# Shaping a minibinder for a PhnB-like protein

Our starting design is a helical minibinder of 74 residues, and it has no well-defined position on its target, a PhnB-like domain-containing protein. Every structure here is computer-generated, and every effect on binding is predicted from those structures, not measured.

The target: MTKLMTCLWFDDRIDEAIRFYTATFRDSRVVHIVRQGPDSAAFTAVLELAGQQIFLLNGGPQFKFTEATSIMIECDGQEEVDYYWNALTTNGGTESMCGWCKDKFGFSWQVVPKQIYETVLGPDKDGAGRAMQAMMSMGKLIVADLERAYAGN

The starting binder: MPRRTEEERRRMAREAAERLSRFVDAEPEVLEQVLQVEAFAYNLTPDDVEYLLRERGDSPEMREIFRRLLEIVR

Folding the sequences together gives this model.
Amino acid sequence: MTKLMTCLWFDDRIDEAIRFYTATFRDSRVVHIVRQGPDSAAFTAVLELAGQQIFLLNGGPQFKFTEATSIMIECDGQEEVDYYWNALTTNGGTESMCGWCKDKFGFSWQVVPKQIYETVLGPDKDGAGRAMQAMMSMGKLIVADLERAYAGN
Amino acid sequence: MPRRTEEERRRMAREAAERLSRFVDAEPEVLEQVLQVEAFAYNLTPDDVEYLLRERGDSPEMREIFRRLLEIVR
């Protein structure tokens, strides 16, 4: 069976990234680490984060993350949105718009509540349009505000 | 198309060599992987690797690393 895996190219910080991502994602594990030599820093790692395998590579300084690629965290309600938004942005990360943010390594995430499917992507097209406009003016997404916009309140 | 100056090429080759020096004690398959990665990332040419053999090939370990790197970029 063919499998896909996202590769994240770091300069030299994947030991720190392993600790950060496994602490951030409660359903996580380290699948494999390849080291530069005995008792050395990691060269590559495979993590499982929320059921998805991610490949980390200390490839050197030639490539940088951009906003063009991101991983979406699909959250179960506002409490999870608040948790991931805070975890990703407060210790060297960067807030952005529409649920987008960067972590401290400069990698982009989207922190999105499942309620987006009932509001921004909802069946009432006027409500969906209002929710979309509300979302475009947000940084961290607020479920209550999306629901209020959708309903016309 | 702009060309890198010889000094820019040599600086990047030296940077690659410094990164490769961290792998002198790596398992053979790990060393092969990093050689492929760094040859790609720095766009190394045979001339870059011949330069490294002259300037950074002081130890048997580093000379062997550069010889293997030369095989990759040829």
């Amino acid at each position: 069976m063919t499998k896909l895996m996202t590769c994240l190219w770091f300069d030299d910080r994947i030991d720190e990234a392993i600790r950060f991502y496994t602490a951030t994602f409660r359903d996580s594990r380290v699948v494999h680490i390849v080291r530069q030599g005995p008792d050395s820093a990691a060269f590559t790692a495979v993590l499982e984060l929320a059921g998805q395998q991610i490949f980390l590579l200390n490839g050197g300084p030639q490539f940088k993350f951009t906003e063009a690629t991101s991983i979406m965290i699909e959250c179960d309600g506002q409490e999870e949105v608040d948790y991931y938004w805070n975890a990703l942005t407060t210790n060297g990360g960067t807030e952005s718009m529409c649920g987008w943010c960067k972590d401290k390594f400069g990698f982009s995430w989207q922190v999105v509540p499942k309620q987006i499917y009932e509001t921004v992507l909802g069946p009432d097209k006027d409500g969906a349009g209002r929710a979309m406009q509300a979302m475009m003016s947000m940084g961290k997404l607020i479920v209550a505000d999306l629901e209020r916009a959708y309903a016309g309140n | 198309m702009p060309r890198r100056t010889e000094e820019e090429r040599r600086r990047m080759a030296r940077e690659a060599a410094e990164r490769l020096s961290r792998f002198v004690d790596a398992e053979p398959e790990v060393l092969e992987q990093v050689l492929q990665v760094e040859a790609f990332a720095y766009n190394l040419t045979p001339d870059d690797v011949e330069y490294l053999l002259r300037e950074r090939g002081d130890s048997p370990e580093m000379r062997e690393i550069f010889r293997r790197l030369l095989e990759i970029v040829r």

Each trial edits the best design so far, called the template, and is compared with it. Residues belong to the binder unless identified as the target's.

## Trial 1: Arg22 to Leu

Arg22 lies in helix 1, with no partner we can identify. What happens if leucine takes its place? Predicted affinity decreases, and we keep arginine. The edit trades a charge for a hydrophobic group, but with neither design reliably docked, contacts cannot explain the loss.

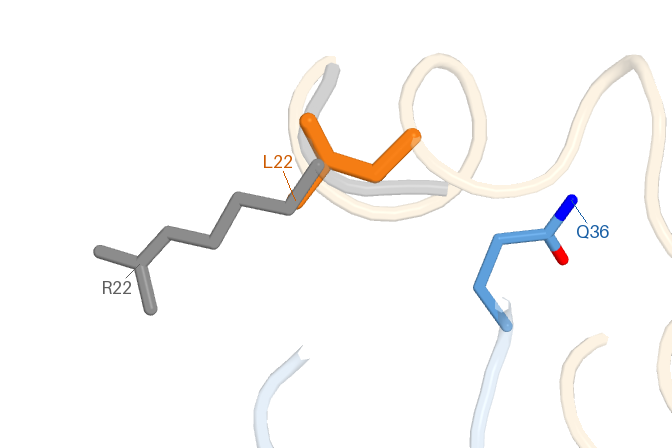
Arg22 to Leu near target Gln36, with the old side chain gray, the new one orange and target residues blue. These views use one predicted model apiece and draw its polar contacts as dashes; the description keeps to bonds found in a majority of the models.

## Trial 2: Tyr42 to Gln

How about changing Tyr42, whose contacts are equally uncertain, to glutamine in helix 2? This decreases predicted affinity, so tyrosine stays. The binder remains unplaced, and we can only guess that the aromatic ring offers something an amide lacks.

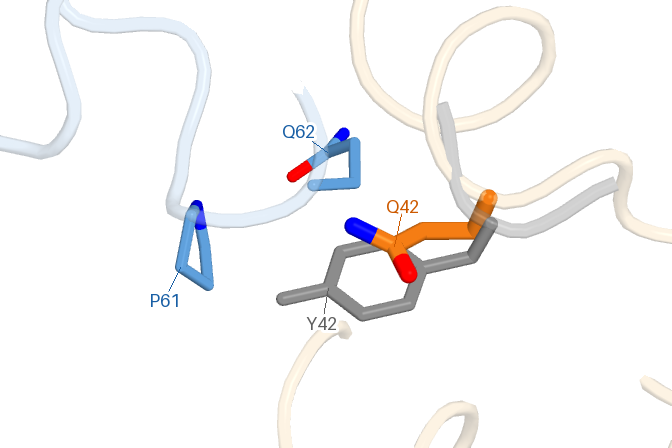
Tyr42 to Gln, with target Pro61 and Gln62.

## Trial 3: Phe23 to Trp

Phe23 in helix 1 also has no assignable partner. What does tryptophan's larger ring system do here? Predicted affinity decreases, leaving the template unchanged. Extra aromatic surface produces no dependable docking, and the cause stays open.

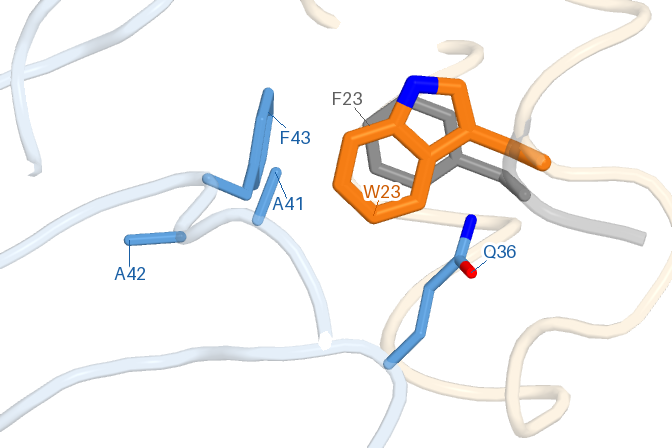
Phe23 to Trp, with target Gln36, Ala41, Ala42 and Phe43.

## Trial 4: Val34 to Ala

What if we trim Val34, a helix 2 residue without established contacts, to alanine? Predicted affinity increases, and Ala34 enters the template. The binder now takes a definite position, with alanine against target Phe43. Its small methyl group may let the helix approach that ring more closely, and alanine also suits helices better than branched valine does.

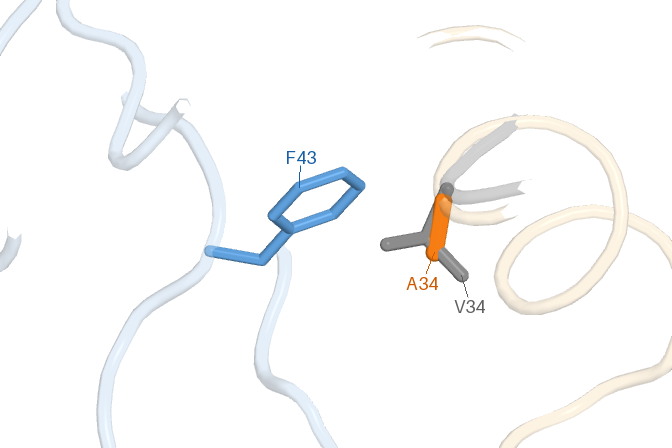
Val34 to Ala beside target Phe43.

## Trial 5: Ala41 to Met

Farther along helix 2, Ala41 rests on target Trp9. How does a long, flexible methionine fare there? Predicted affinity decreases sharply, and we retain alanine. The binder loses its defined position. Methionine often pairs well with aromatic rings, so the likely trouble is lack of room.

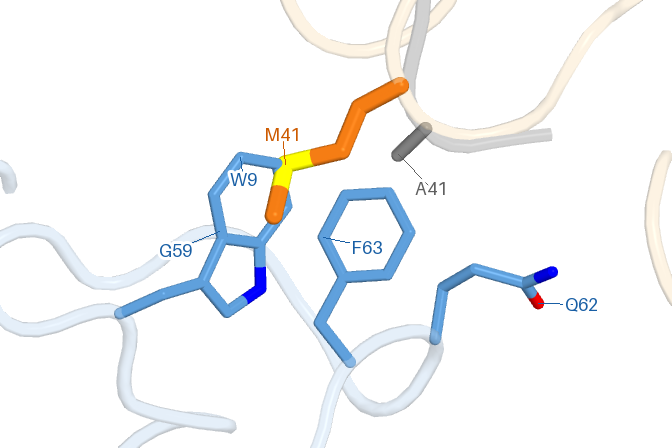
Ala41 to Met, laid onto the template's pose, with target Trp9, Gly59, Gln62 and Phe63.

## Trial 6: Glu38 to Gln

Glu38 in helix 2 only grazes target Gly59. What follows from swapping it for neutral glutamine? We see an increase in predicted affinity and carry Gln38 forward. It hydrogen-bonds to the backbone of target Gly59, while Arg19 gains a salt bridge with target Asp11 and a hydrogen bond to its backbone. Unlike a carboxylate, an amide can donate hydrogen bonds, which plausibly suits this exposed loop.

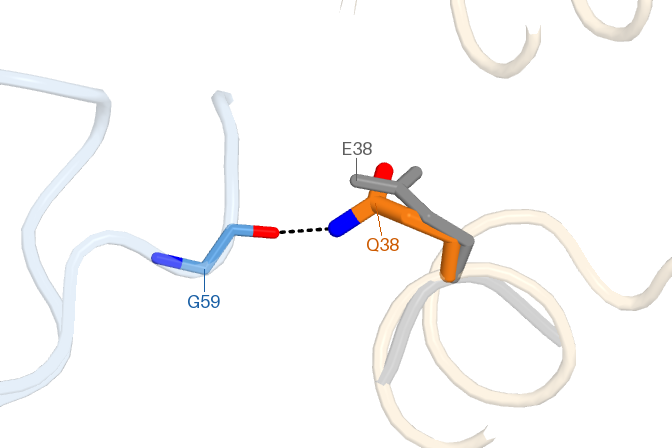
Glu38 to Gln beside target Gly59.

## Trial 7: Ala41 to Gln

What would polar glutamine do in place of Ala41, against target Trp9? The result is a large decrease in predicted affinity, so Ala41 remains. No reliable arrangement emerges. Since methionine behaves likewise, size seems a better explanation than polarity.

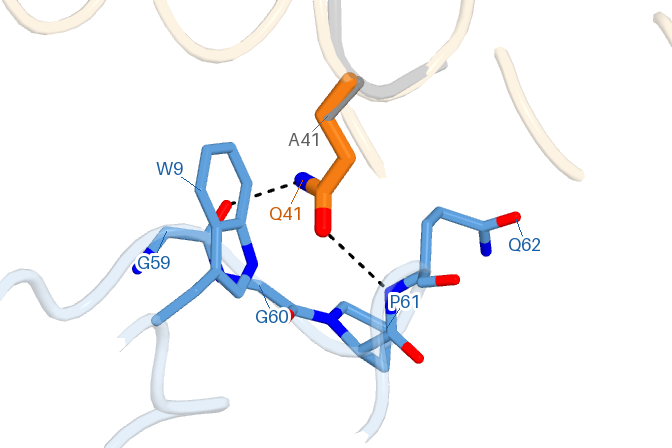
Ala41 to Gln, with target Trp9 and Gly59 through Gln62.

## Trial 8: Ala41 to Leu

And if Ala41 becomes leucine, offering target Trp9 a branched hydrocarbon? Predicted affinity again decreases steeply, and the edit is dropped. Docking becomes uncertain here too. Three different larger side chains share this fate, suggesting that helix 2 lies too close to the target to admit them.

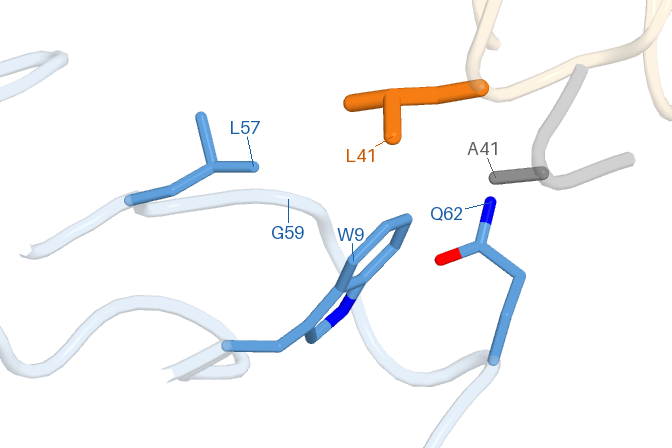
Ala41 to Leu, with target Trp9, Leu57, Gly59 and Gln62.

## Trial 9: Asp25 to Asn

Asp25, in a loop, brushes target Gln36, Gly37 and Pro38. What does neutralizing it to asparagine do? Predicted affinity is essentially unchanged, and the template keeps aspartate. The same faint contacts persist, so this negative charge probably matters little.

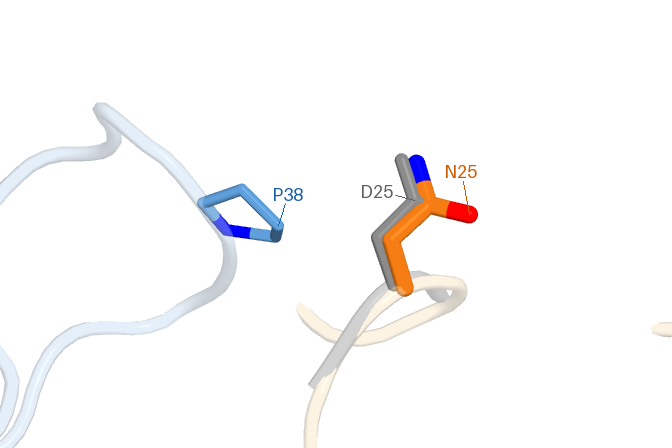
Asp25 to Asn near target Pro38.

## Trial 10: Phe23 to Ile

In the template, Phe23 nestles against target Gln36 and Phe43. How does isoleucine compare? It decreases predicted affinity greatly, so phenylalanine stays. The variant cannot be placed with confidence. Together with the tryptophan result, though that comes from an undocked template, this suggests that phenylalanine's particular size and flat shape matter.

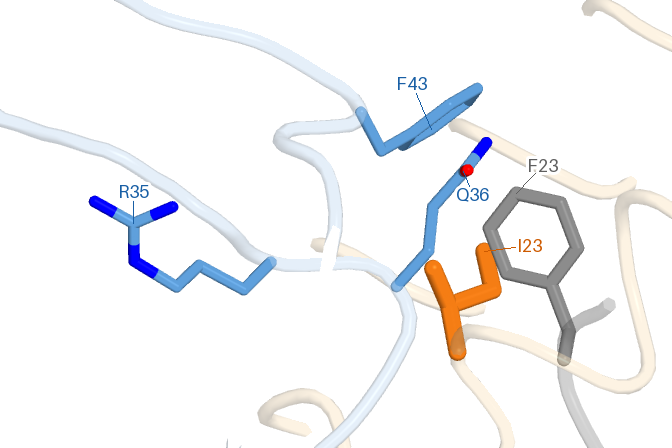
Phe23 to Ile, with target Arg35, Gln36 and Phe43.

## Trial 11: Arg19 to Tyr

Arg19 in helix 1 forms a salt bridge with target Asp11, hydrogen-bonds to its backbone and leans on target Gly60. What happens with tyrosine instead? Predicted affinity increases, and Tyr19 joins the template. It hydrogen-bonds to the backbone of target Asn58 and lies along target Asn58, Gly59 and Gly60. Glycines leave the backbone accessible to a flat ring, and that fit apparently outweighs losing both the salt bridge and Arg22's packing against target Gln36.

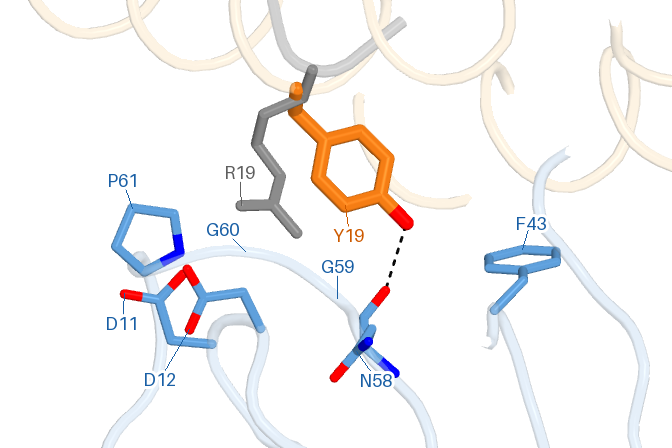
Arg19 to Tyr, with target Asp11, Asp12, Phe43 and Asn58 through Pro61.

## Trial 12: Val30 to Phe

Val30 in helix 2 meets target Val34 and Phe43, both in strands. What does phenylalanine make of this hydrophobic patch? A steep decrease in predicted affinity follows, and we keep valine. The binder no longer settles in a clear position, perhaps because the ring overfills a space that valine fits.

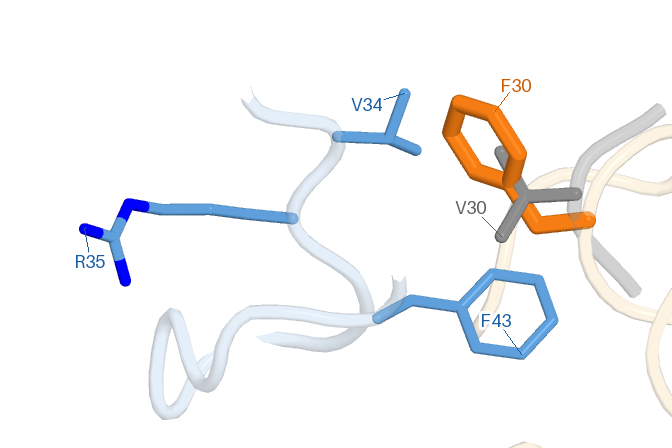
Val30 to Phe, with target Val34, Arg35 and Phe43.

## Trial 13: Tyr19 to Arg, Gln38 to Glu and Asp47 to Glu

Tyr19 and Gln38 bond to the target backbone at Asn58 and Gly59 respectively, while Asp47 in helix 3 has no lasting target contact. What if they become arginine, glutamate and glutamate? Together the edits decrease predicted affinity, and none is kept.

Arg19 preserves the bond to target Asn58 and contact with target Gly60, but covers less of that stretch. Neither glutamate holds onto the target, and Ala41 loses contact with target Gln62. A poorer fit along the loop is the likely cause, although we cannot apportion it among the edits.

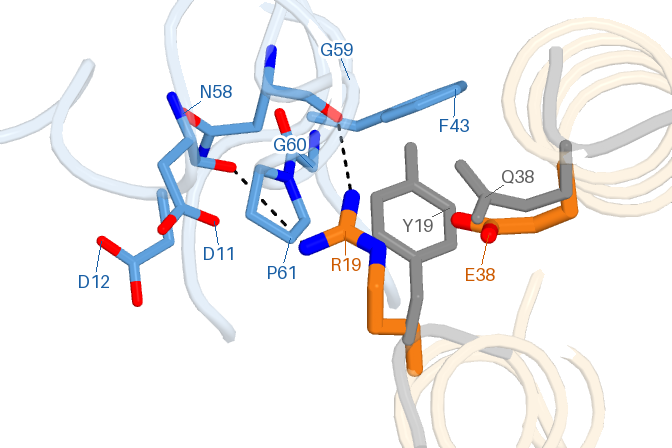
Tyr19 to Arg and Gln38 to Glu, with target Asp11, Asp12, Phe43 and Asn58 through Pro61.

## Trial 14: Phe66 to Val

Phe66 in helix 4 makes no consistent contact with the target. What comes of shrinking it to valine? Predicted affinity increases, making this the template. Val66 stays off the interface too, yet Glu15 now meets target Pro61, and Val37 meets target Phe43 and Gly59. The effect looks indirect, possibly a shift in how the helices fit together.

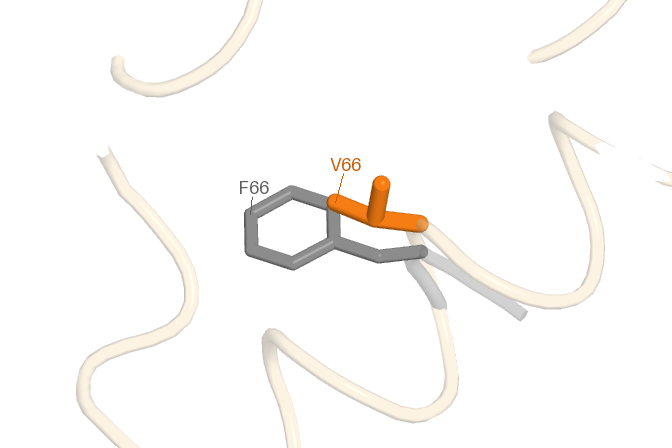
Phe66 to Val, with no target residue near enough to draw.

## Trial 15: Phe40 to Trp

Phe40 in helix 2 sits against target Trp9 and Phe63. How does tryptophan fare in this aromatic company? Predicted affinity decreases substantially, so Phe40 stays. Tryptophan reaches the same partners, but Glu15 parts from target Pro61 and Val37 from target Phe43. The bigger ring may wedge the surrounding interface apart.

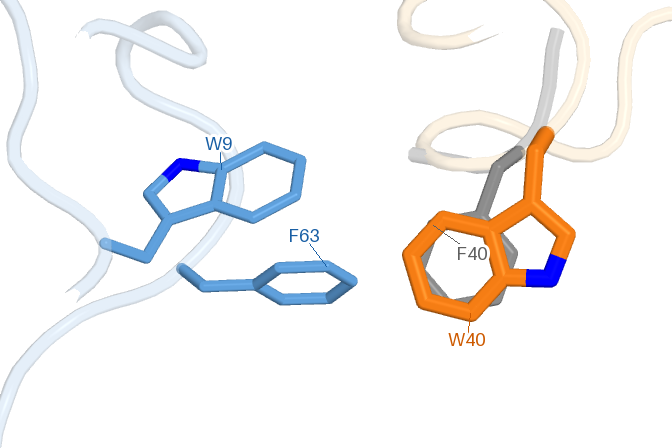
Phe40 to Trp, with target Trp9 and Phe63.

## Trial 16: Arg9 to Val, Arg22 to Lys and Asp25 to Lys

Arg9 in helix 1 has no regular target partner. Arg22 skims target Asp11, Asp12 and Gln36, and Asp25 skims target Gln36 through Pro38. What do valine at 9 and lysines at 22 and 25 bring? The combination increases predicted affinity, and all three are kept.

Lys22 settles against target Gln36, Lys25 only brushes target Gly37 and Pro38, and Val9 remains unengaged. Closer packing may help, as may removing a negative charge in the neighborhood of the target's aspartates, but no edit can be credited alone.

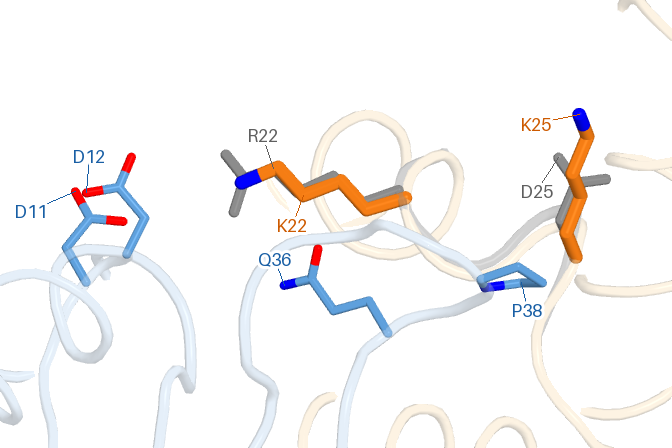
Arg22 to Lys and Asp25 to Lys, with target Asp11, Asp12, Gln36 and Pro38.

## The resulting design

The best design overall carries Val9, Tyr19, Lys22, Lys25, Ala34, Gln38 and Val66. Its interface is confidently modelled, and its predicted affinity is far above the starting design's.

Its sequence: MPRRTEEEVRRMAREAAEYLSKFVKAEPEVLEQALQVQAFAYNLTPDDVEYLLRERGDSPEMREIVRRLLEIVR

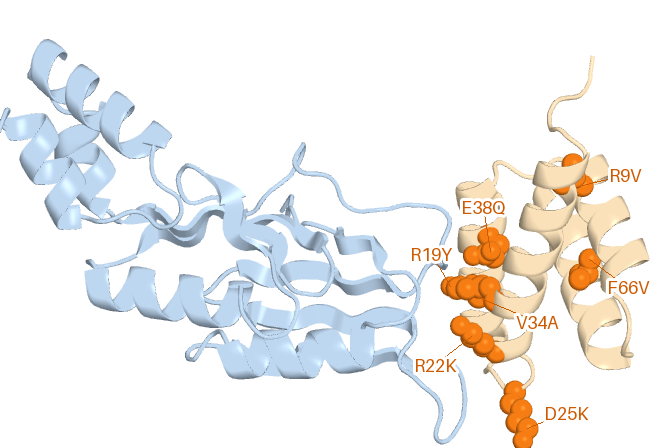
The final complex, with the target pale blue, the binder pale orange and side chains that differ from the start as orange spheres.

## What does this target want from a binder?

The predictions favor a closely fitted hydrophobic face. Phe23, Val30 and Val37, joined by Gln33, gather around target Phe43. Val37, Phe40 and a small Ala41 cover target Trp9, with Phe40 also reaching target Phe63. Alanine is preferred to valine at 34, and valine to phenylalanine at 66, although neither is a main contact in the final interface.

Along the target's Asn58 to Gly60 stretch, they favor side chains that hydrogen-bond to backbone: aromatic tyrosine at 19 and neutral glutamine at 38. Glu15, Lys22 and Tyr42 complete the surface against target Pro61, Gln36 and Gln62 respectively.

Above all, the predictions argue against adding bulk at 30, 40 or 41, or replacing the phenylalanine at 23. On this surface, matching the available space appears to matter more than adding hydrophobic area.